Client: The target is a DUF1496 domain-containing protein from Acinetobacter, with this sequence: MMLGLIIFSPMAHAKNETWLAGTRYKGQLTIPMGNQTLLWKCNGSVCRVSGSFTHTLSLEACQALVKRTGPLRFFKNTQGKIWTYNSKELAECNKTAR

The starting binder is this antibody Fv: VH: QVQLQESGPGLVKPSETLSLTCTVSGFSVKEYDWHWVRQAPGKGLEWLGVILTEGDTFYNTPFTSRLTISVDTSKNQFSLKLSSVTAADTAVYYCARLDIDDGDHWGQGTLVTVSS VL: EIVLTQSPDFQSVTPKEKVTITCRASQSVYKYLHWYQQKPDQSPKLLIKHASESVSGIPSRFSGSGSGTDFTLTINSLEAEDAATYYCQQDLAFPLTFGQGTKLEIK

The predicted pose of the binder on its target:
Amino acid sequence: MMLGLIIFSPMAHAKNETWLAGTRYKGQLTIPMGNQTLLWKCNGSVCRVSGSFTHTLSLEACQALVKRTGPLRFFKNTQGKIWTYNSKELAECNKTAR
Amino acid sequence: QVQLQESGPGLVKPSETLSLTCTVSGFSVKEYDWHWVRQAPGKGLEWLGVILTEGDTFYNTPFTSRLTISVDTSKNQFSLKLSSVTAADTAVYYCARLDIDDGDHWGQGTLVTVSS
Amino acid sequence: EIVLTQSPDFQSVTPKEKVTITCRASQSVYKYLHWYQQKPDQSPKLLIKHASESVSGIPSRFSGSGSGTDFTLTINSLEAEDAATYYCQQDLAFPLTFGQGTKLEIK
């Protein structure tokens, strides 16, 4: 047992990401998420936001969005990560939907 | 006066590619999501897939390897290609705009028969 | 995928009667359940949206109810022109799915 050795894990680095959410909502939504404010642009098919995020997809962001839009059809980024209706993450997100 | 009109060959040989075009009038094809739905003779409606305004596509599970939906904004059209067809792909094919809040719009349907 | 099961598959109905068609979803679709009418050799036509909302141009004898997993289409005082096949459809999730259809005939 190595007592007294404390190794700090590297902090997750923020990376530029674009998140897309499938919804019929149309308009702009300004939504707080932690210390950030997300400006979602929604065209009636997809809501889109870009920013510097530490996660490839965020459950917190998804939950905040669905309170305004209703349940999402999908939540994805532009790098191949997607939550569909079969995903545990999207199911958890949509539980908070209006 | 809004119309969707399917066009393409009514007869396709097995193993070949079924190719259909939907011509859109009254709407800009780049402003909406566009769906393909089919109906085998005497059977129910089967959703094939959609292309979203951003260009992303979603296909029904049995078709993910064979189906391509695309948009041609210069002609105000969207299209379907279904590869490696068999007799089971014989159906009436509908193009549709399914924006439920803004109503629905369907083409008249076109029968495609897969036969030697 | 979300499976929609309609009941009955077929019904023969006398004009002026009340008709009830049910749709049961394999998981909650909230209110994102829509009803279509399809007459022979015609494209489908939206009748009811979001479980119970009326659609412009649709006769008031058509109504819908339900939420979650259990939905009902009601035709009050059936007319001869209502002979058709009726489908429920969900658009909560891709793939979009339809019920198997309910065919109504007039006696």

What is the site like?

Consultant: It is mostly strands and loops, mixing the target's basic Arg24, Arg48, Arg73 and Lys76 with the rings of its Pro71, Phe74 and Tyr85. All structures and binding outcomes here are computed predictions, not lab measurements. Binder residues are marked VH or VL and numbered sequentially along each chain. Each trial is compared with the parent, the best design so far.

Client: What's the effect of aspartate in place of VL Ala93?

Consultant: Strongly negative, by prediction. This CDR-L3 alanine rests against target Tyr85, and the variant has no reliable binding pose. A charge may be costly so near that ring. Alanine stays.

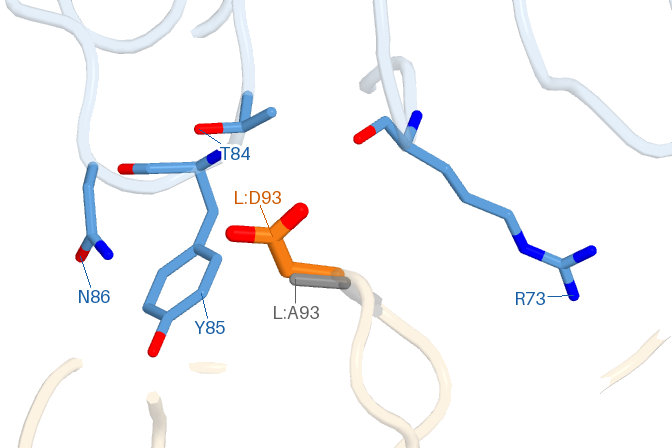
Aspartate in place of VL Ala93, overlaid on the parent's pose, with the old side chain gray, the new one orange, and target Arg73, Thr84, Tyr85 and Asn86 blue. Dashes in these pictures mark polar contacts in a single prediction; the text goes by what most predictions agree on, which may be fewer bonds.

Client: Is tyrosine in place of VL Leu92 an upgrade?

Consultant: Yes, a predicted upgrade, and it carries forward. Leucine at this CDR-L3 position lies against target Pro71. Tyrosine keeps that contact and adds a hydrogen bond to target Asn94, so it probably helps by combining a flat packing surface with a polar tip.

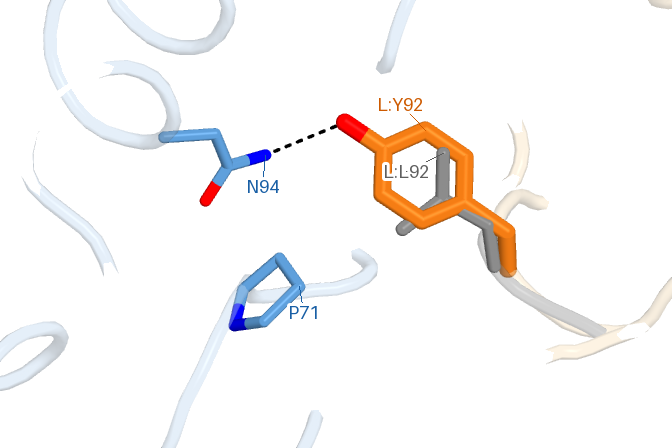
Tyrosine in place of VL Leu92, with target Pro71 and Asn94.

Client: Would histidine in place of VH Phe58 disrupt binding?

Consultant: Yes, predicted binding is badly disrupted. The CDR-H2 phenylalanine sits against target Phe74 and Ile82, whereas the variant cannot be placed with confidence. A smaller, more polar ring likely suits that hydrophobic patch poorly. The parent stands.

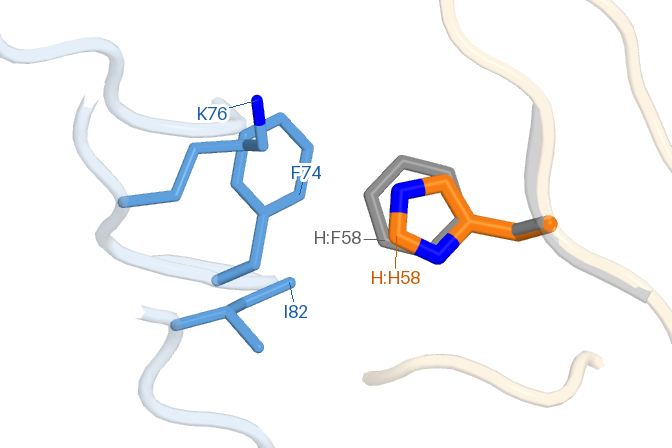
Histidine in place of VH Phe58, overlaid on the parent's pose, with target Phe74, Lys76 and Ile82.

Client: How do you rate serine in place of VL Asp91?

Consultant: Very harmful, the prediction says. This CDR-L3 aspartate makes a salt bridge and a backbone hydrogen bond with target Arg73. With serine, no dependable complex emerges, plausibly because a neutral hydroxyl cannot balance arginine's charge. The change is dropped.

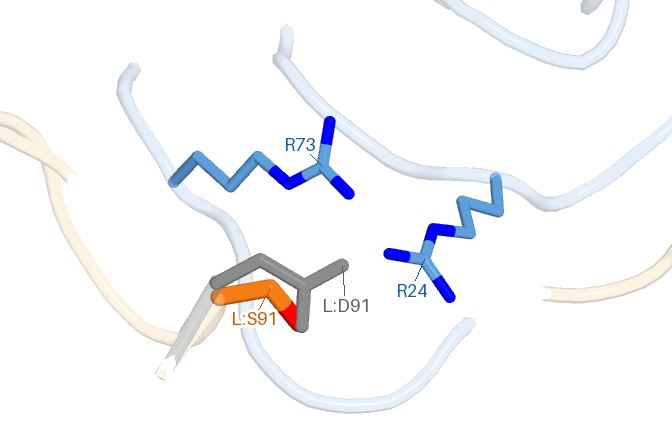
Serine in place of VL Asp91, overlaid on the parent's pose, with target Arg24 and Arg73.

Client: What's the effect of tyrosine in place of VH Asp101?

Consultant: The computed effect is strongly negative, so aspartate stays. It only grazes target Arg24 from CDR-H3, yet the variant's docking is uncertain. So slight a contact hardly explains the loss, though an acid can attract a nearby arginine without close contact.

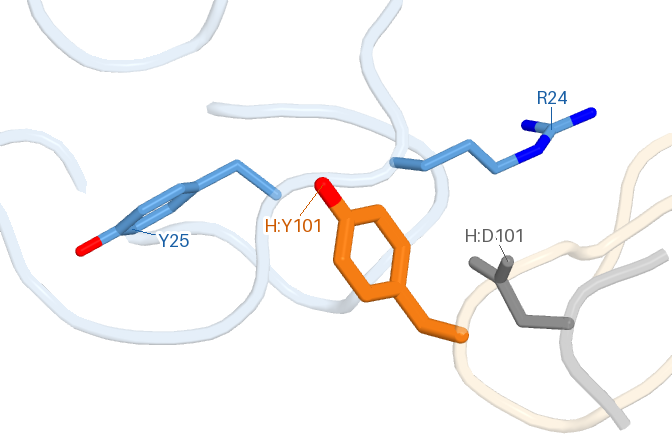
Tyrosine in place of VH Asp101, with target Arg24 and Tyr25.

Client: Is lysine in place of VL Tyr30 an upgrade?

Consultant: Yes, an upgrade as modelled, giving a new parent. The CDR-L1 tyrosine just brushes target Asn94 and Lys95, while lysine hydrogen-bonds to the backbone of target Lys95 and Ala97. Its long, flexible side chain probably brings an amine within reach of exposed carbonyls.

Elsewhere, VL Tyr32 gains a hydrogen bond to the backbone of target Arg98, and VH Asp33 settles against target Ser45. VL Ile2, Gln27 and Ala93 all lose their packing with target Tyr85, so the benefit may reflect a wider adjustment.

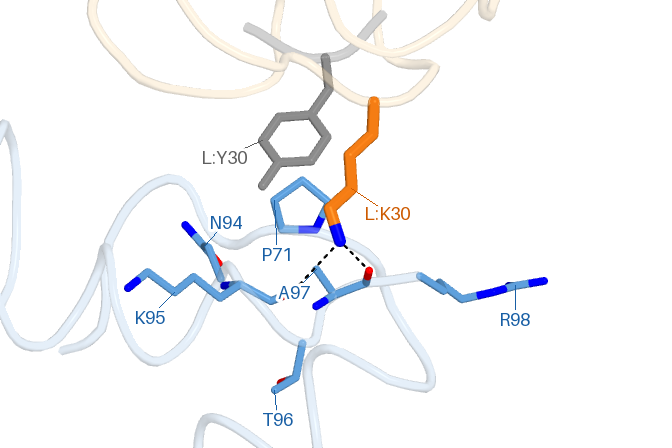
Lysine in place of VL Tyr30, with target Pro71 and Asn94 through Arg98.

Client: Would isoleucine in place of VL Phe94 disrupt binding?

Consultant: Yes, severe disruption is expected. The CDR-L3 phenylalanine lies against target Arg73, and isoleucine leaves no convincing pose. An aromatic face can interact favorably with arginine's charged group, which may be what is missing. The parent is unchanged.

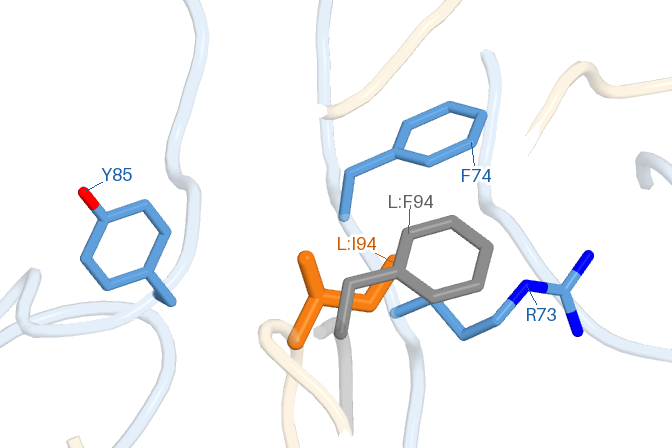
Isoleucine in place of VL Phe94, with target Arg73, Phe74 and Tyr85.

Client: Rate methionine in place of VL Phe94.

Consultant: Very harmful to predicted binding, and it is set aside. The ring's contact with target Arg73 again gives way to an unreliable pose. Methionine is flexible and unbranched, so isoleucine's branching is unlikely to be the whole problem. Hydrophobicity alone seems insufficient here.

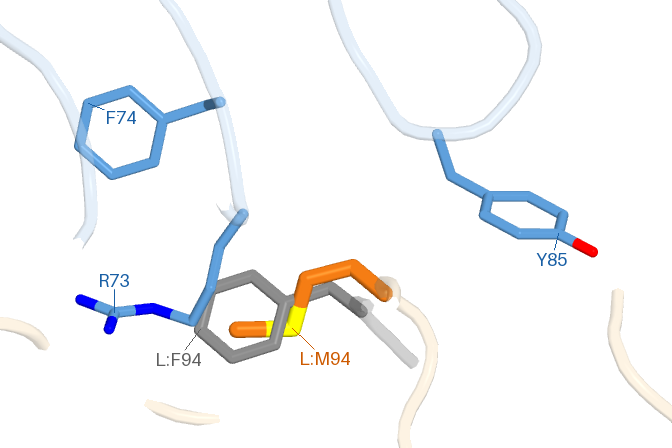
Methionine in place of VL Phe94, with target Arg73, Phe74 and Tyr85.

Client: What's the effect of valine in place of VH Ile100?

Consultant: Positive, as computed, and valine is kept. The CDR-H3 isoleucine presses against target Arg24, while valine, one carbon smaller, scarcely reaches it. The contacts don't explain the gain, although less bulk might let the arginine sit more comfortably.

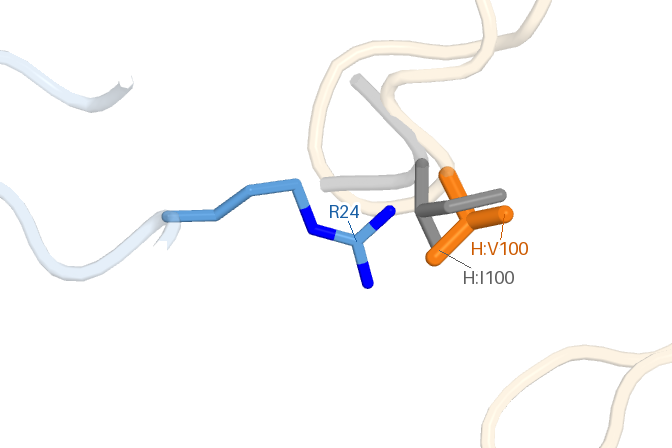
Valine in place of VH Ile100, with target Arg24.

Client: Is glycine in place of VL Pro95 an upgrade?

Consultant: No, a predicted downgrade. Proline nestles against target Tyr85, which glycine hardly contacts. Glycine removes packing surface and probably also loosens CDR-L3, since proline restricts the backbone. Proline remains.

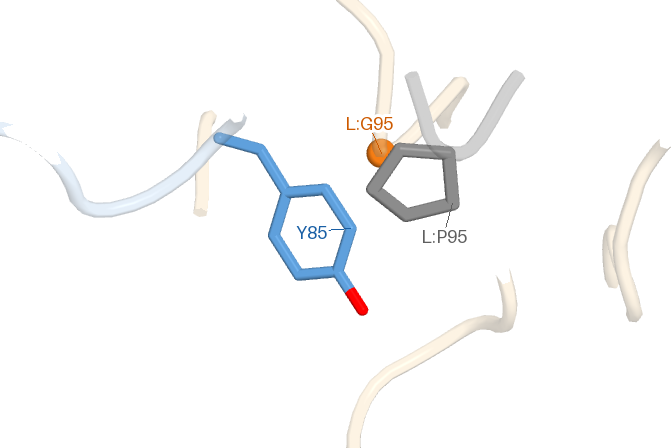
Glycine in place of VL Pro95, with target Tyr85.

Client: With VH Val100 now in the parent, would isoleucine in place of VL Phe94 disrupt binding?

Consultant: Yes, modelled binding again suffers greatly. Phenylalanine still meets target Arg73 in this parent, and the variant still lacks a trustworthy pose. The apparent need for a ring holds in both backgrounds, and phenylalanine stays.

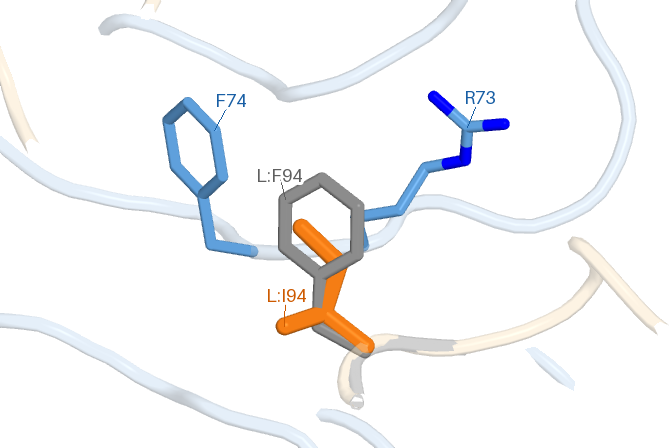
Isoleucine in place of VL Phe94, overlaid on the parent's pose, with target Arg73 and Phe74.

Client: How do you rate glutamate in place of VL Asp91?

Consultant: Beneficial, by prediction, and it joins the parent. Aspartate by now forms salt bridges with target Arg24 and Arg73. Glutamate keeps both but gives up the backbone hydrogen bond to the latter, while VH Asp33 gains its own salt bridge to target Arg73. Taken with the serine trial, this suggests that the charge matters and that extra reach arranges the charged cluster better.

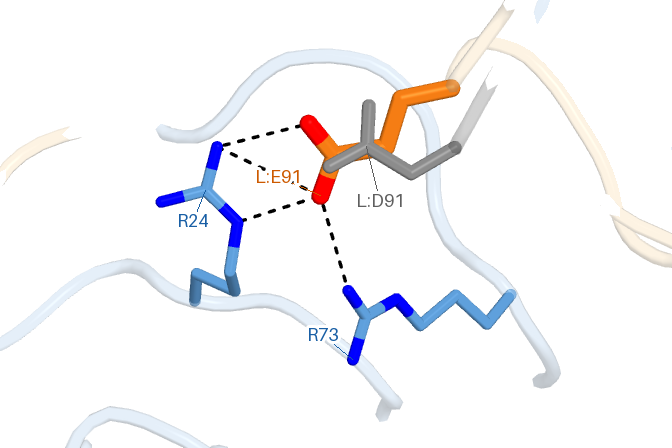
Glutamate in place of VL Asp91, with target Arg24 and Arg73.

Client: What's the effect of tryptophan in place of VH Phe58?

Consultant: Negative, as modelled. In this parent phenylalanine contacts target Phe74. Tryptophan also reaches target Ile82 and Thr84, and VL Glu91 gains packing against target Arg24. Those added contacts don't account for the decline; perhaps the larger ring fits awkwardly. Phenylalanine is retained.

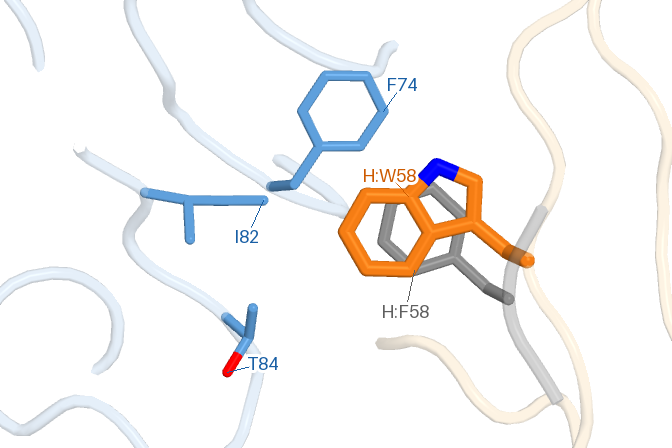
Tryptophan in place of VH Phe58, with target Phe74, Ile82 and Thr84.

Client: Is proline in place of VH Leu98 an upgrade?

Consultant: No, a downgrade is expected. The CDR-H3 leucine lightly touches target Arg24, and proline makes no consistent target contact. The salt bridge between VH Asp33 and target Arg73 also disappears, so proline may reshape the loop and disturb its neighbors. Leucine stays.

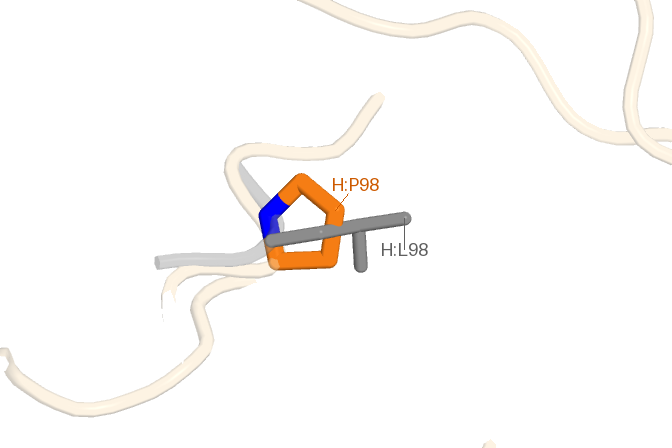
Proline in place of VH Leu98, with no target residue near enough to be drawn.

Client: Would leucine in place of VH Phe58 disrupt binding?

Consultant: Yes, predicted binding falls sharply. The parent's ring rests on target Phe74, while the leucine variant has no well-defined placement. With histidine and tryptophan also losing, this position seems to prefer a nonpolar aromatic ring of phenylalanine's size. The parent stands.

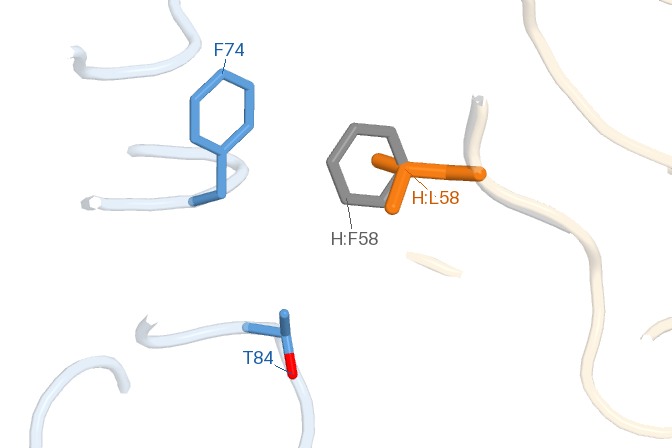
Leucine in place of VH Phe58, overlaid on the parent's pose, with target Phe74 and Thr84.

Client: Rate glutamine in place of VH Leu52.

Consultant: Very harmful, as computed. This CDR-H2 leucine also leans on target Phe74, and with glutamine the binding pose becomes doubtful. A polar amide is probably a poor cover for that hydrophobic ring. Leucine is kept.

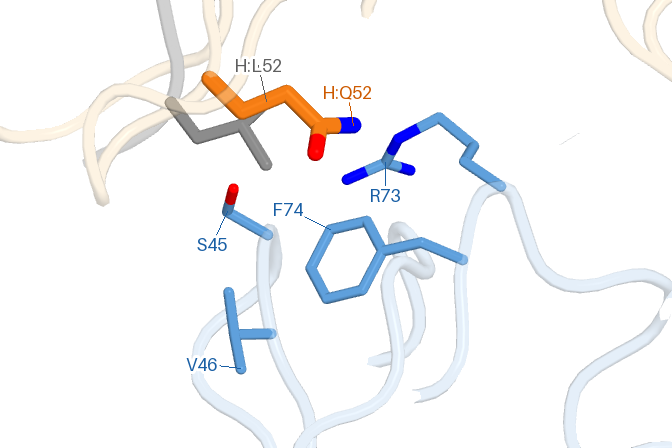
Glutamine in place of VH Leu52, with target Ser45, Val46, Arg73 and Phe74.

Client: Which design is best overall?

Consultant: The one combining VH Val100 with VL Lys30, Glu91 and Tyr92. It ranks far above the start in predicted binding, and its interface is modelled with confidence.

Its sequence is: VH: QVQLQESGPGLVKPSETLSLTCTVSGFSVKEYDWHWVRQAPGKGLEWLGVILTEGDTFYNTPFTSRLTISVDTSKNQFSLKLSSVTAADTAVYYCARLDVDDGDHWGQGTLVTVSS VL: EIVLTQSPDFQSVTPKEKVTITCRASQSVKKYLHWYQQKPDQSPKLLIKHASESVSGIPSRFSGSGSGTDFTLTINSLEAEDAATYYCQQEYAFPLTFGQGTKLEIK

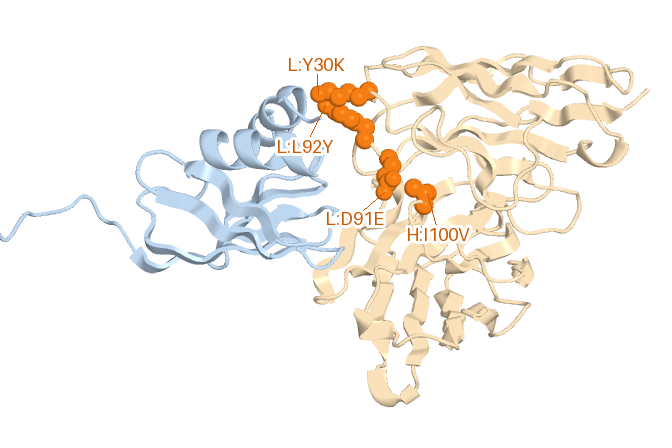
The whole final complex, with the target pale blue, the binder pale orange and the side chains that differ from the start as orange spheres.

Client: So what does this target want from a binder?

Consultant: The predictions favor acids facing its basic residues. VL Glu91 bridges target Arg24 and Arg73, supported by VH Asp101 and Asp33 respectively. VH Glu54, Asp56 and Asp102 pair with target Arg48, Lys76 and Lys26, though no trial tests those pairs.

They also favor closely fitted nonpolar side chains: VH Leu52 and Phe58 on target Phe74, VL Phe94 against target Arg73 and Tyr85, and VL Pro95 on that same tyrosine. Near the target's C-terminal end, they reward hydrogen-bond donors that reach its backbone, as VL Tyr92 and Lys30 do. At VH position 100, valine is preferred to isoleucine.

They argue against removing the acid at VL 91 or VH 101, adding one at VL 93, making VH 52 polar, or replacing either of those phenylalanines, even with a residue that makes more contacts. Glycine at VL 95 and proline at VH 98, both liable to alter loop shape, are also disfavored.